Reading the interface between a nanobody and a heavy-metal-associated domain

The target is a heavy-metal-associated domain-containing protein from Nakamurella, and the sequence used here may be just one domain of it. The site combines a helix face, the loop that follows it, and neighboring strands and loops.

Target sequence: MTQITSVPVLESFTTTFEVVGMTCSHCVGSVTGELTDTVLGVRNVQIDLASGEVIVVSAVPITESAATAAVEEAGYRLTPGSWR

Starting nanobody: EVQLVESGGGLVQAGGSLRLSCAASGFTSIRRDVTWYRQAPGKEREWVAAINSNGNTEYADSVKGRFTISRDNSKNTVYLQMNSLKPEDTAVYYCNVYEILGPYSGKEYWGQGTQVTVSS

Co-folded model of the target and the binder:
């Protein structure tokens, strides 16, 4: 069975939101870990510390409620209204 | 060694039901996302339904209300109950497992597929 990484994925999903309170690389690791571990389908997370912007790539669409719960579990807060 | 086995496919009349199984063994982490994909002849593989280790689920719009994904942890098996089947559901169905190994690492596994054919 061939590893899936070579399949052209027409349904990868990208979600962007902002997180308040991330000030260091440990913060990034905590938010990344909770999103990856708890939100269904998350495959990649990119975080810009300067802006607080978080970009999530996933196999299926993710929900704001799930992302909010993961961010809060990590100790931070998803900015209301930033979901896009 | 990791093993994934899909089963439960077959030929069914439109409006009928089938239950697919994805039996899994050999993983080192209990944190695994399981996604059913399907691929019809001449089409690209598409996601259908997914479930994580917490029991959270998602469905593609084309199958919402007709398909239900569930898991039985005692058997390390994920099921896809497919009701109200349509000819356009005809495809090879693949079980995909994403094993979460850490915040920056994971590994993806695919089964061999099981054929579902829905006749009108």
């Amino acid at each position: 069975m061939t590893q899936i990484t070579s399949v052209p994925v027409l349904e990868s999903f990208t979600t962007t939101f902002e997180v308040v309170g991330m000030t260091c690389s440990h913060c990034v690791g905590s938010v990344t870990g909770e999103l990856t571990d708890t939100v269904l389908g998350v495959r990649n997370v990119q975080i810009d510390l300067a802006s607080g912007e978080v970009i999530v790539v996933s196999a299926v669409p993710i929900t704001e409620s799930a992302a909010t719960a993961a961010v809060e579990e990590a100790g931070y807060r998803l900015t209301p209204g930033s979901w896009r | 060694e990791v093993q994934l086995v899909e089963s439960g496919g077959g030929l069914v009349q439109a409006g009928g039901s089938l239950r697919l199984s994805c039996a899994a063994s050999g993983f080192t982490s209990i944190r695994r996302d399981v996604t059913w994909y399907r691929q019809a002849p001449g089409k690209e593989r598409e996601w259908v339904a997914a479930i994580n280790s917490n029991g959270n689920t998602e469905y593609a719009d084309s199958v919402k209300g007709r398909f239900t994904i569930s898991r039985d942890n005692s058997k390390n098996t994920v099921y896809l109950q497919m009701n109200s089947l349509k000819p356009e559901d005809t495809a090879v169905y693949y079980c995909n497992v994403y094993e979460i190994l850490g915040p920056y690492s994971g590994k993806e596994y695919w089964g061999q597929g099981t054929q579902v054919t829905v006749s009108s």

Numbering runs sequentially along each chain, with no antibody scheme. The structures are computed rather than measured, as is every judgment of whether a change strengthens, weakens or maintains binding.

At the start, the binder's CDR1 and CDR2 gather around target L40 in the loop, its CDR3 reaches both the helix and target R43 on a strand, and its framework W47 lies against target F13, V60 and P61. Each trial mutates the incumbent, the best design so far. Mutations always refer to the binder.

Trial 1 is N52L, in CDR2, where the asparagine rests against target L40. In a word, the prediction is worse, and by a wide margin. The variant has no reliable placement on the target. Leucine beside leucine sounds attractive, but this position may need a compact polar amide more than a greasy branch.

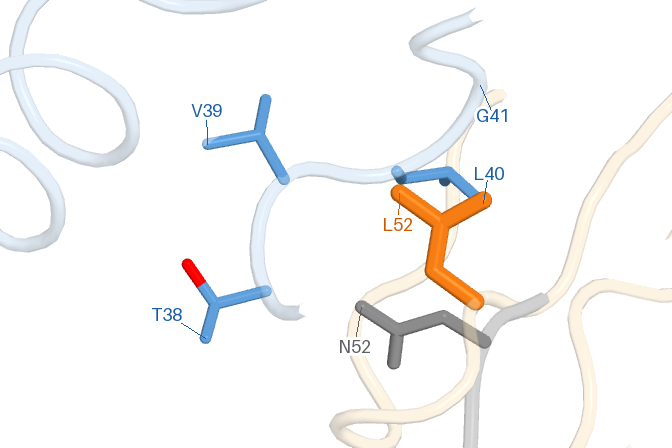
N52L overlaid on the incumbent's pose near target T38, L40 and G41, with the old side chain gray, the new one orange and target residues blue. Each close-up shows one of several predicted models, with close polar atoms joined by dashes; the discussion ignores those that don't recur across predictions.

Trial 2 is N54Y+I100W+Y104T. N54 in CDR2 grazes target T38, while I100 and Y104 in CDR3 lean on target T36 and T32. Relative to the incumbent, the set is predicted to strongly disfavor complex formation. No convincing complex emerges. Tryptophan may crowd the helix while threonine falls short of it, though the effects cannot be separated.

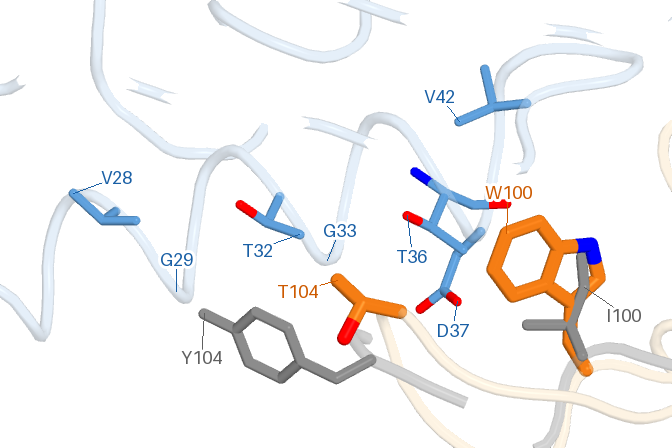
I100W and Y104T overlaid on the incumbent's pose near target T32, G33 and T36.

Trial 3 is I51E+N56W+P103Y. In CDR2, I51 brushes target L40 and N56 brushes target T38 and L40; in CDR3, P103 skims target T32, G33 and T36. With these mutations, the modelled binder grips far worse, and its position becomes uncertain. Such light contacts explain little. Position 51 usually faces a nanobody's core, so a charge there could disturb the fold.

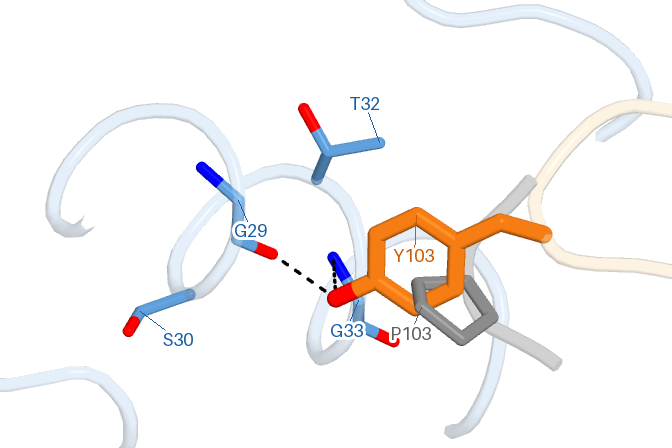
P103Y near target G29, T32 and G33.

Trial 4 is E58I+Y98N+E108R. E58 in CDR2 lies against target L40, and in CDR3, Y98 rests on target R43 while E108 forms a salt bridge with it. The computed effect on binding is severely detrimental, leaving no trustworthy pose. Plausibly, the target arginine suffers from losing an aromatic neighbor and facing a like charge.

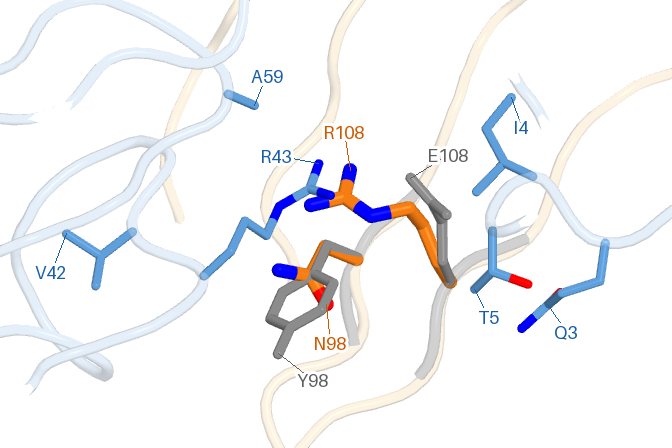
E108R and Y98N overlaid on the incumbent's pose near target V42 and R43.

Trial 5 is Y98N+I100V, shrinking the CDR3 side chains that meet target R43 and T36. The variant is predicted to bind far less avidly than the incumbent. It fails to dock consistently even with E108 intact. Suspicion falls on the lost tyrosine ring, although the shorter valine could contribute.

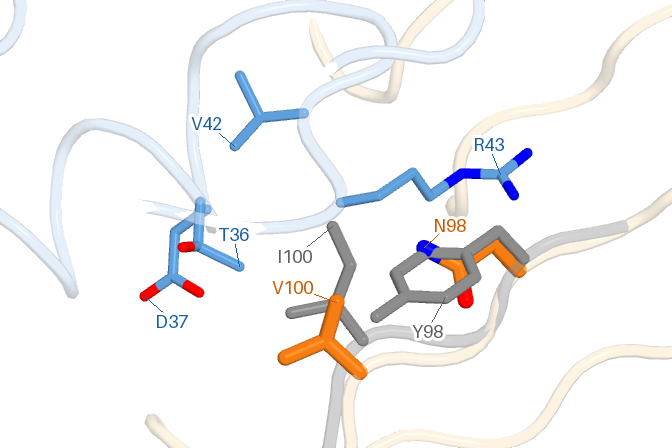
I100V and Y98N overlaid on the incumbent's pose near target T36 and R43.

Trial 6 is R31L+Y98K+P103L. R31 in CDR1 lies against target D37, Y98 against target R43, and P103 lightly along the helix. For this binder, the combination is expected to hinder binding greatly. No dependable arrangement is found. Electrostatics may be responsible, since a positive charge disappears beside the target's aspartate and another appears beside its arginine.

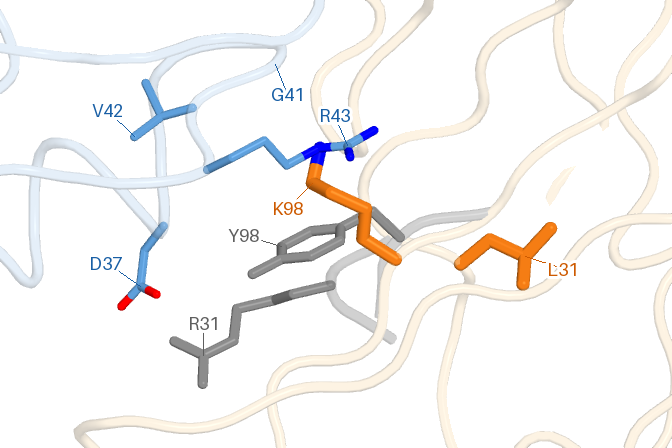
Y98K and R31L overlaid on the incumbent's pose near target D37 and R43.

Trial 7 is G102E, at a CDR3 glycine that just reaches target T36. The one-word forecast is neutral, and the incumbent stays. The glutamate comes close to target D37, a like charge, without evident cost. Perhaps the position is exposed enough for water to soften the repulsion.

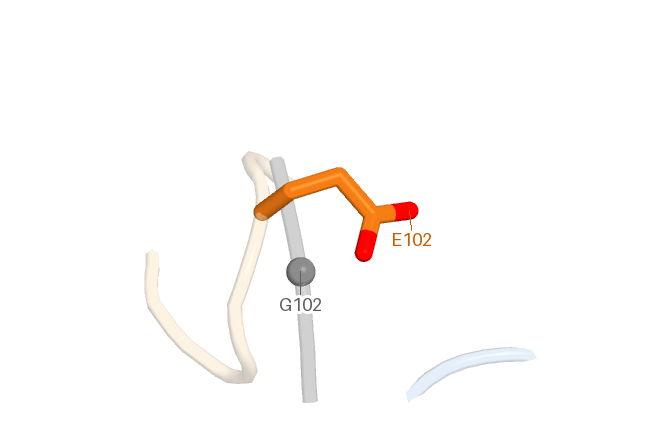
G102E, with no target residue near enough to draw.

Trial 8 is D33Y+Y104L+E108N. D33 in CDR1 touches target L40 and hydrogen-bonds to the backbone of target G41; Y104 meets target T32, and E108 pairs with target R43. Against the incumbent, these mutations seem to weigh heavily against the modelled complex. The binder finds no settled position. Removing both acids along with the ring on the helix probably strips too much support at once.

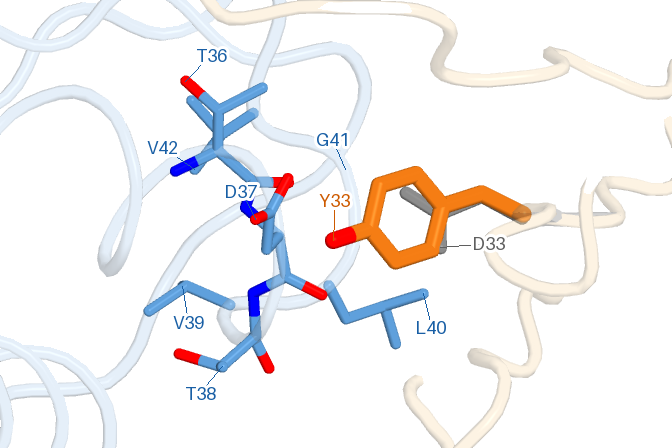
D33Y overlaid on the incumbent's pose near target L40, G41 and V42.

Trial 9 is T57F, at a CDR2 threonine in glancing contact with target L40. With T57F, the binder is predicted to grip better, and the variant becomes the incumbent. The phenylalanine also only brushes target L40, so the contacts do not explain the gain. A more hydrophobic residue may suit the edge of this patch.

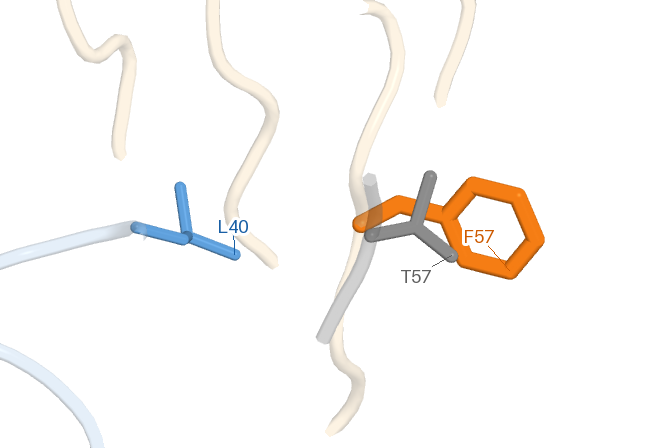
T57F beside target L40.

Trial 10 is R31T+N52Q+Y98L. R31 now forms a salt bridge with target D37, while N52 and Y98 still rest on target L40 and R43. The predicted effect is sharply detrimental, with no credible docking. The mutations remove a charge pair, lengthen an amide and replace a flat ring, and any of these might be responsible.

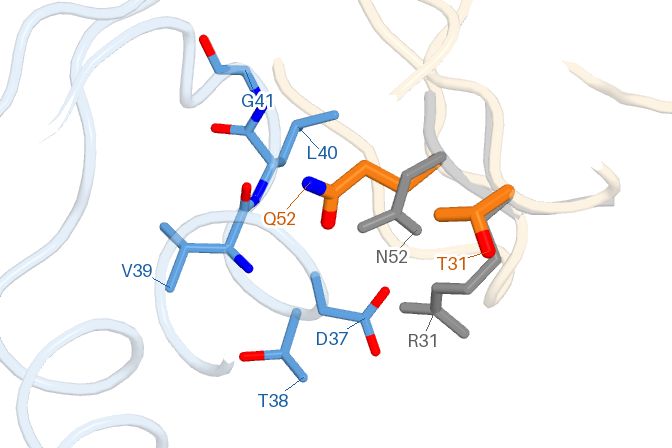
N52Q and R31T overlaid on the incumbent's pose near target D37, T38 and L40.

Trial 11 is I30D+V34T+E58A. Neither I30 nor V34, both in CDR1, makes lasting contact with the target, whereas E58 presses against target L40. The variant is expected to bind more avidly than the incumbent, and all three mutations are carried forward.

D30 and T34 stay off the interface, and A58 only grazes target L40. Around target R43 the partners change: binder D33 gains a salt bridge, while N96 loses its hydrogen bond and E108 its salt bridge. Taking a charge away from the target's leucine may help, but no mutation can be credited alone.

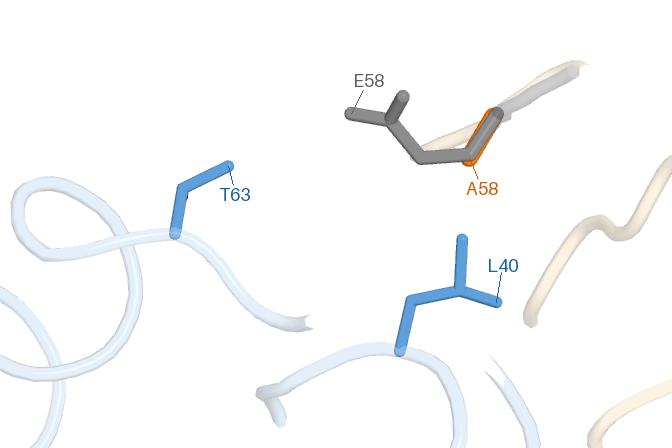
E58A near target L40 and T63.

Trial 12 is P103R+Y104V. In the incumbent, P103 sits against target T32 and G33, and Y104 against target T32. For this binder, the pair hinders predicted binding and is dropped. R103 touches target G29 and T32 and makes a backbone hydrogen bond with target T36, but V104 hardly reaches T32. The new contacts apparently do not make up for losing the proline's rigidity, the tyrosine's broad surface, or both.

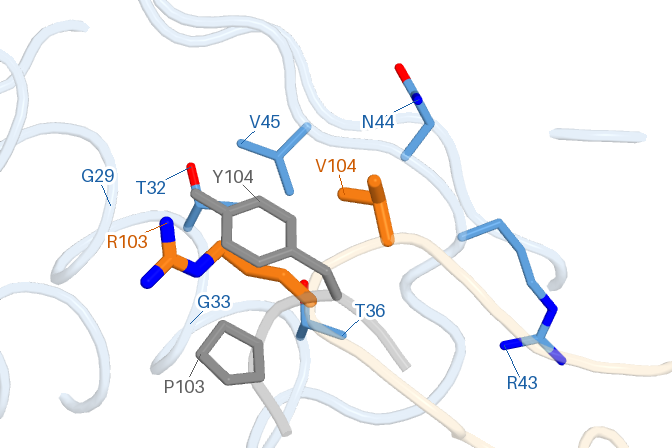
P103R and Y104V near target G29, T32, G33 and T36.

Trial 13 is A50Y, at a CDR2 alanine that nestles against target L40. Summed up, the computed result is much worse. The complex can no longer be placed with confidence. The likely reason is steric: alanine leaves room for the target's leucine, and a tyrosine ring would compete for that space.

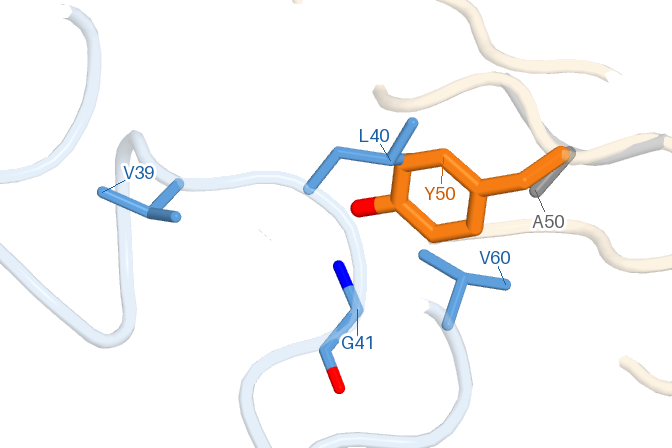
A50Y overlaid on the incumbent's pose near target L40, G41 and V60.

Trial 14 is D33E+A58S. D33 hydrogen-bonds to the backbone of target G41 and pairs with target R43, while A58 skims target L40. Relative to the incumbent, predicted complex formation seems essentially unaffected, and neither mutation is kept. E33 preserves both polar interactions and rests against target L40, S58 stays peripheral, and binder P103 slips off target G33. Either acid appears able to serve at position 33.

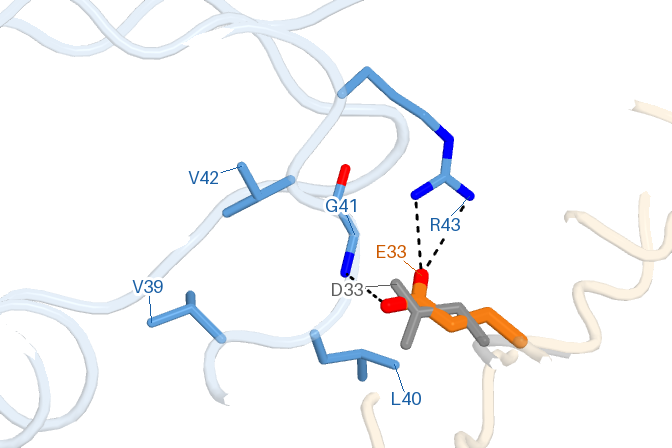
D33E near target L40, G41 and R43.

Trial 15 is F57I+E108D. F57 lightly touches target L40, and E108 currently has no persistent partner on the target. With this pair, the modelled binder grips better, giving a new incumbent.

I57 still only brushes target L40, but D108 forms a salt bridge with target R43. Binder N96 regains its hydrogen bond to that arginine, D33 gives up its own salt bridge and settles against target L40, and P103 loses contact with target G33. The shorter acid may position the arginine more favorably, although the isoleucine could share the credit.

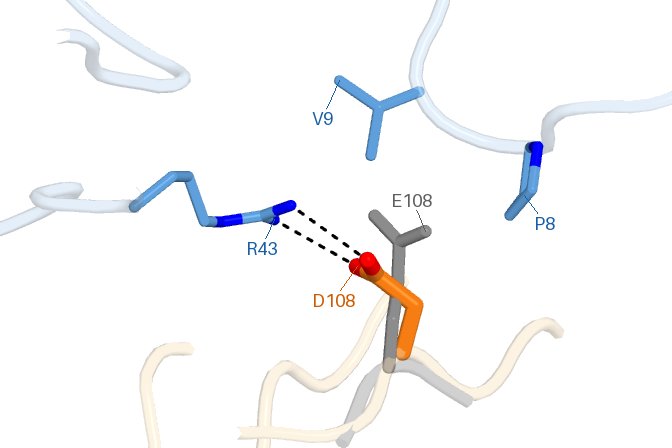
E108D near target P8, V9 and R43.

Trial 16 is D33E+Y104K+D108A. D33 contacts target L40 and the backbone of G41, Y104 lies on target T32, and D108 bridges to target R43. The effect on computed binding is detrimental, so the incumbent stands.

E33 keeps the aspartate's contacts and adds a salt bridge to target R43, but A108 loses touch and K104 scarcely meets target T32. Binder N52 loses the hydrogen bond it has been making to the backbone of target T38, N96 releases target R43, and P103 leaves target T32. Because D33E was tolerated in trial 14, the other two mutations are the likelier causes.

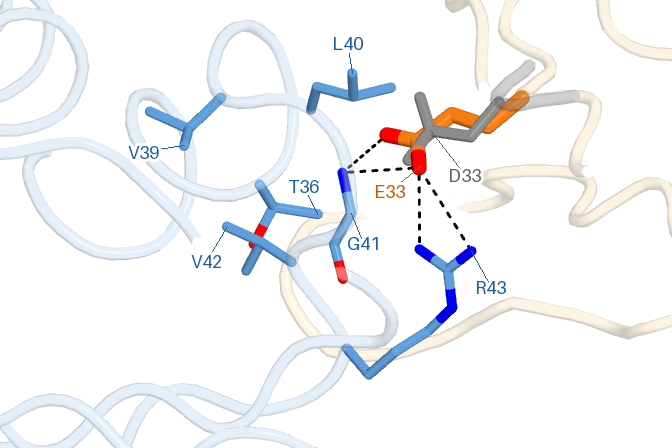
D33E near target T36, L40, G41 and R43.

Trial 17 is S105E, at a CDR3 serine with no regular target contact. The variant is predicted to bind about as well as the incumbent and is not adopted. The glutamate finds no partner either, presumably because it faces solvent.

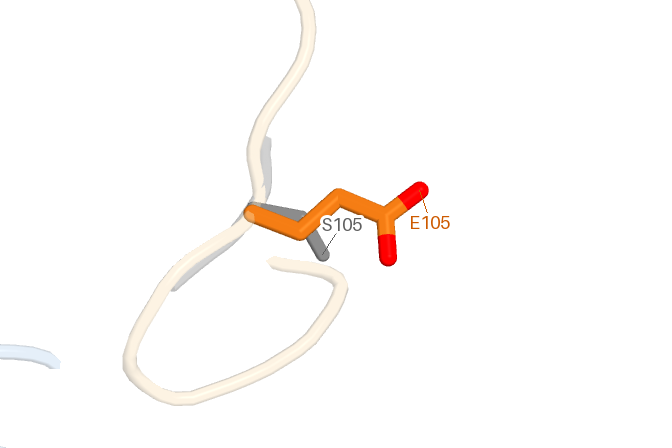
S105E, with no target residue within drawing range.

Trial 18 is G102N, at the glycine that skims target T36. For this binder, the mutation is predicted to be binding-neutral, and the glycine stays. The asparagine touches target T36 just as faintly, while binder P103 regains contact with target G33. Together with G102E, this suggests a position that accepts polar side chains without benefiting from them.

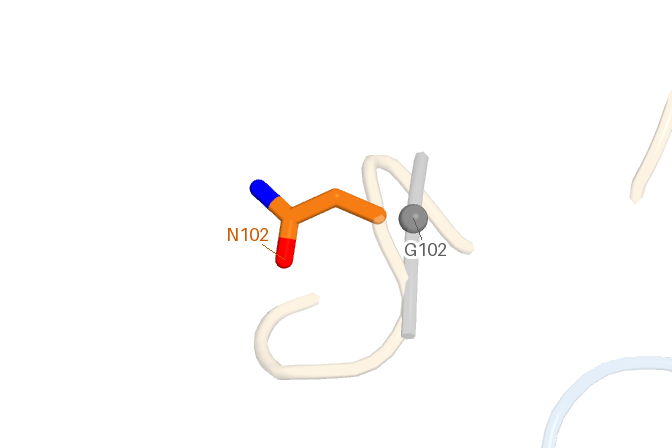
G102N, with no target residue close enough to show.

The best design overall comes from trial 15 and differs from the start by I30D+V34T+T57I+E58A+E108D. It is predicted to bind far better than the starting nanobody, with a confidently modelled interface.

Final nanobody: EVQLVESGGGLVQAGGSLRLSCAASGFTSDRRDTTWYRQAPGKEREWVAAINSNGNIAYADSVKGRFTISRDNSKNTVYLQMNSLKPEDTAVYYCNVYEILGPYSGKDYWGQGTQVTVSS

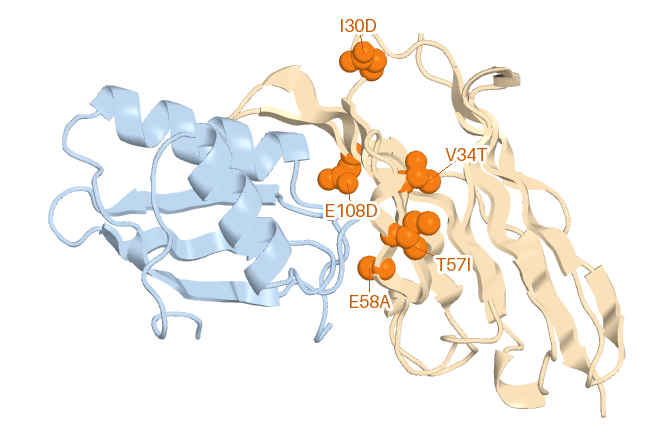
The whole final complex, with the target pale blue, the binder pale orange and the side chains that differ from the start as orange spheres.

Around target L40, the predictions favor a compact cradle: a small residue at binder position 50, an asparagine at 52 that can bond to the backbone of target T38, and an acid at 33 bonding to the backbone of target G41. At the rim, they lean toward a hydrophobic residue at 57 and a small uncharged one at 58. The clearest substitutions to avoid are A50Y and N52L, each very costly alone.

For target R43, they favor tyrosine at binder position 98, asparagine at 96 and an acid at 108, with aspartate there in the best design. Target D37 is matched by binder R31, and target T32 by binder P103 and Y104. Every variant replacing R31, Y98, P103 or Y104 fares worse, though always with other mutations present, so keep these residues provisionally and avoid positive charge near target R43.

The framework completes the modelled interface, with binder W47 against target F13, V60 and P61 and binder R45 against target L10, though neither is tested by mutation. Binder positions 102 and 105 tolerate the polar residues tried but offer no predicted gain.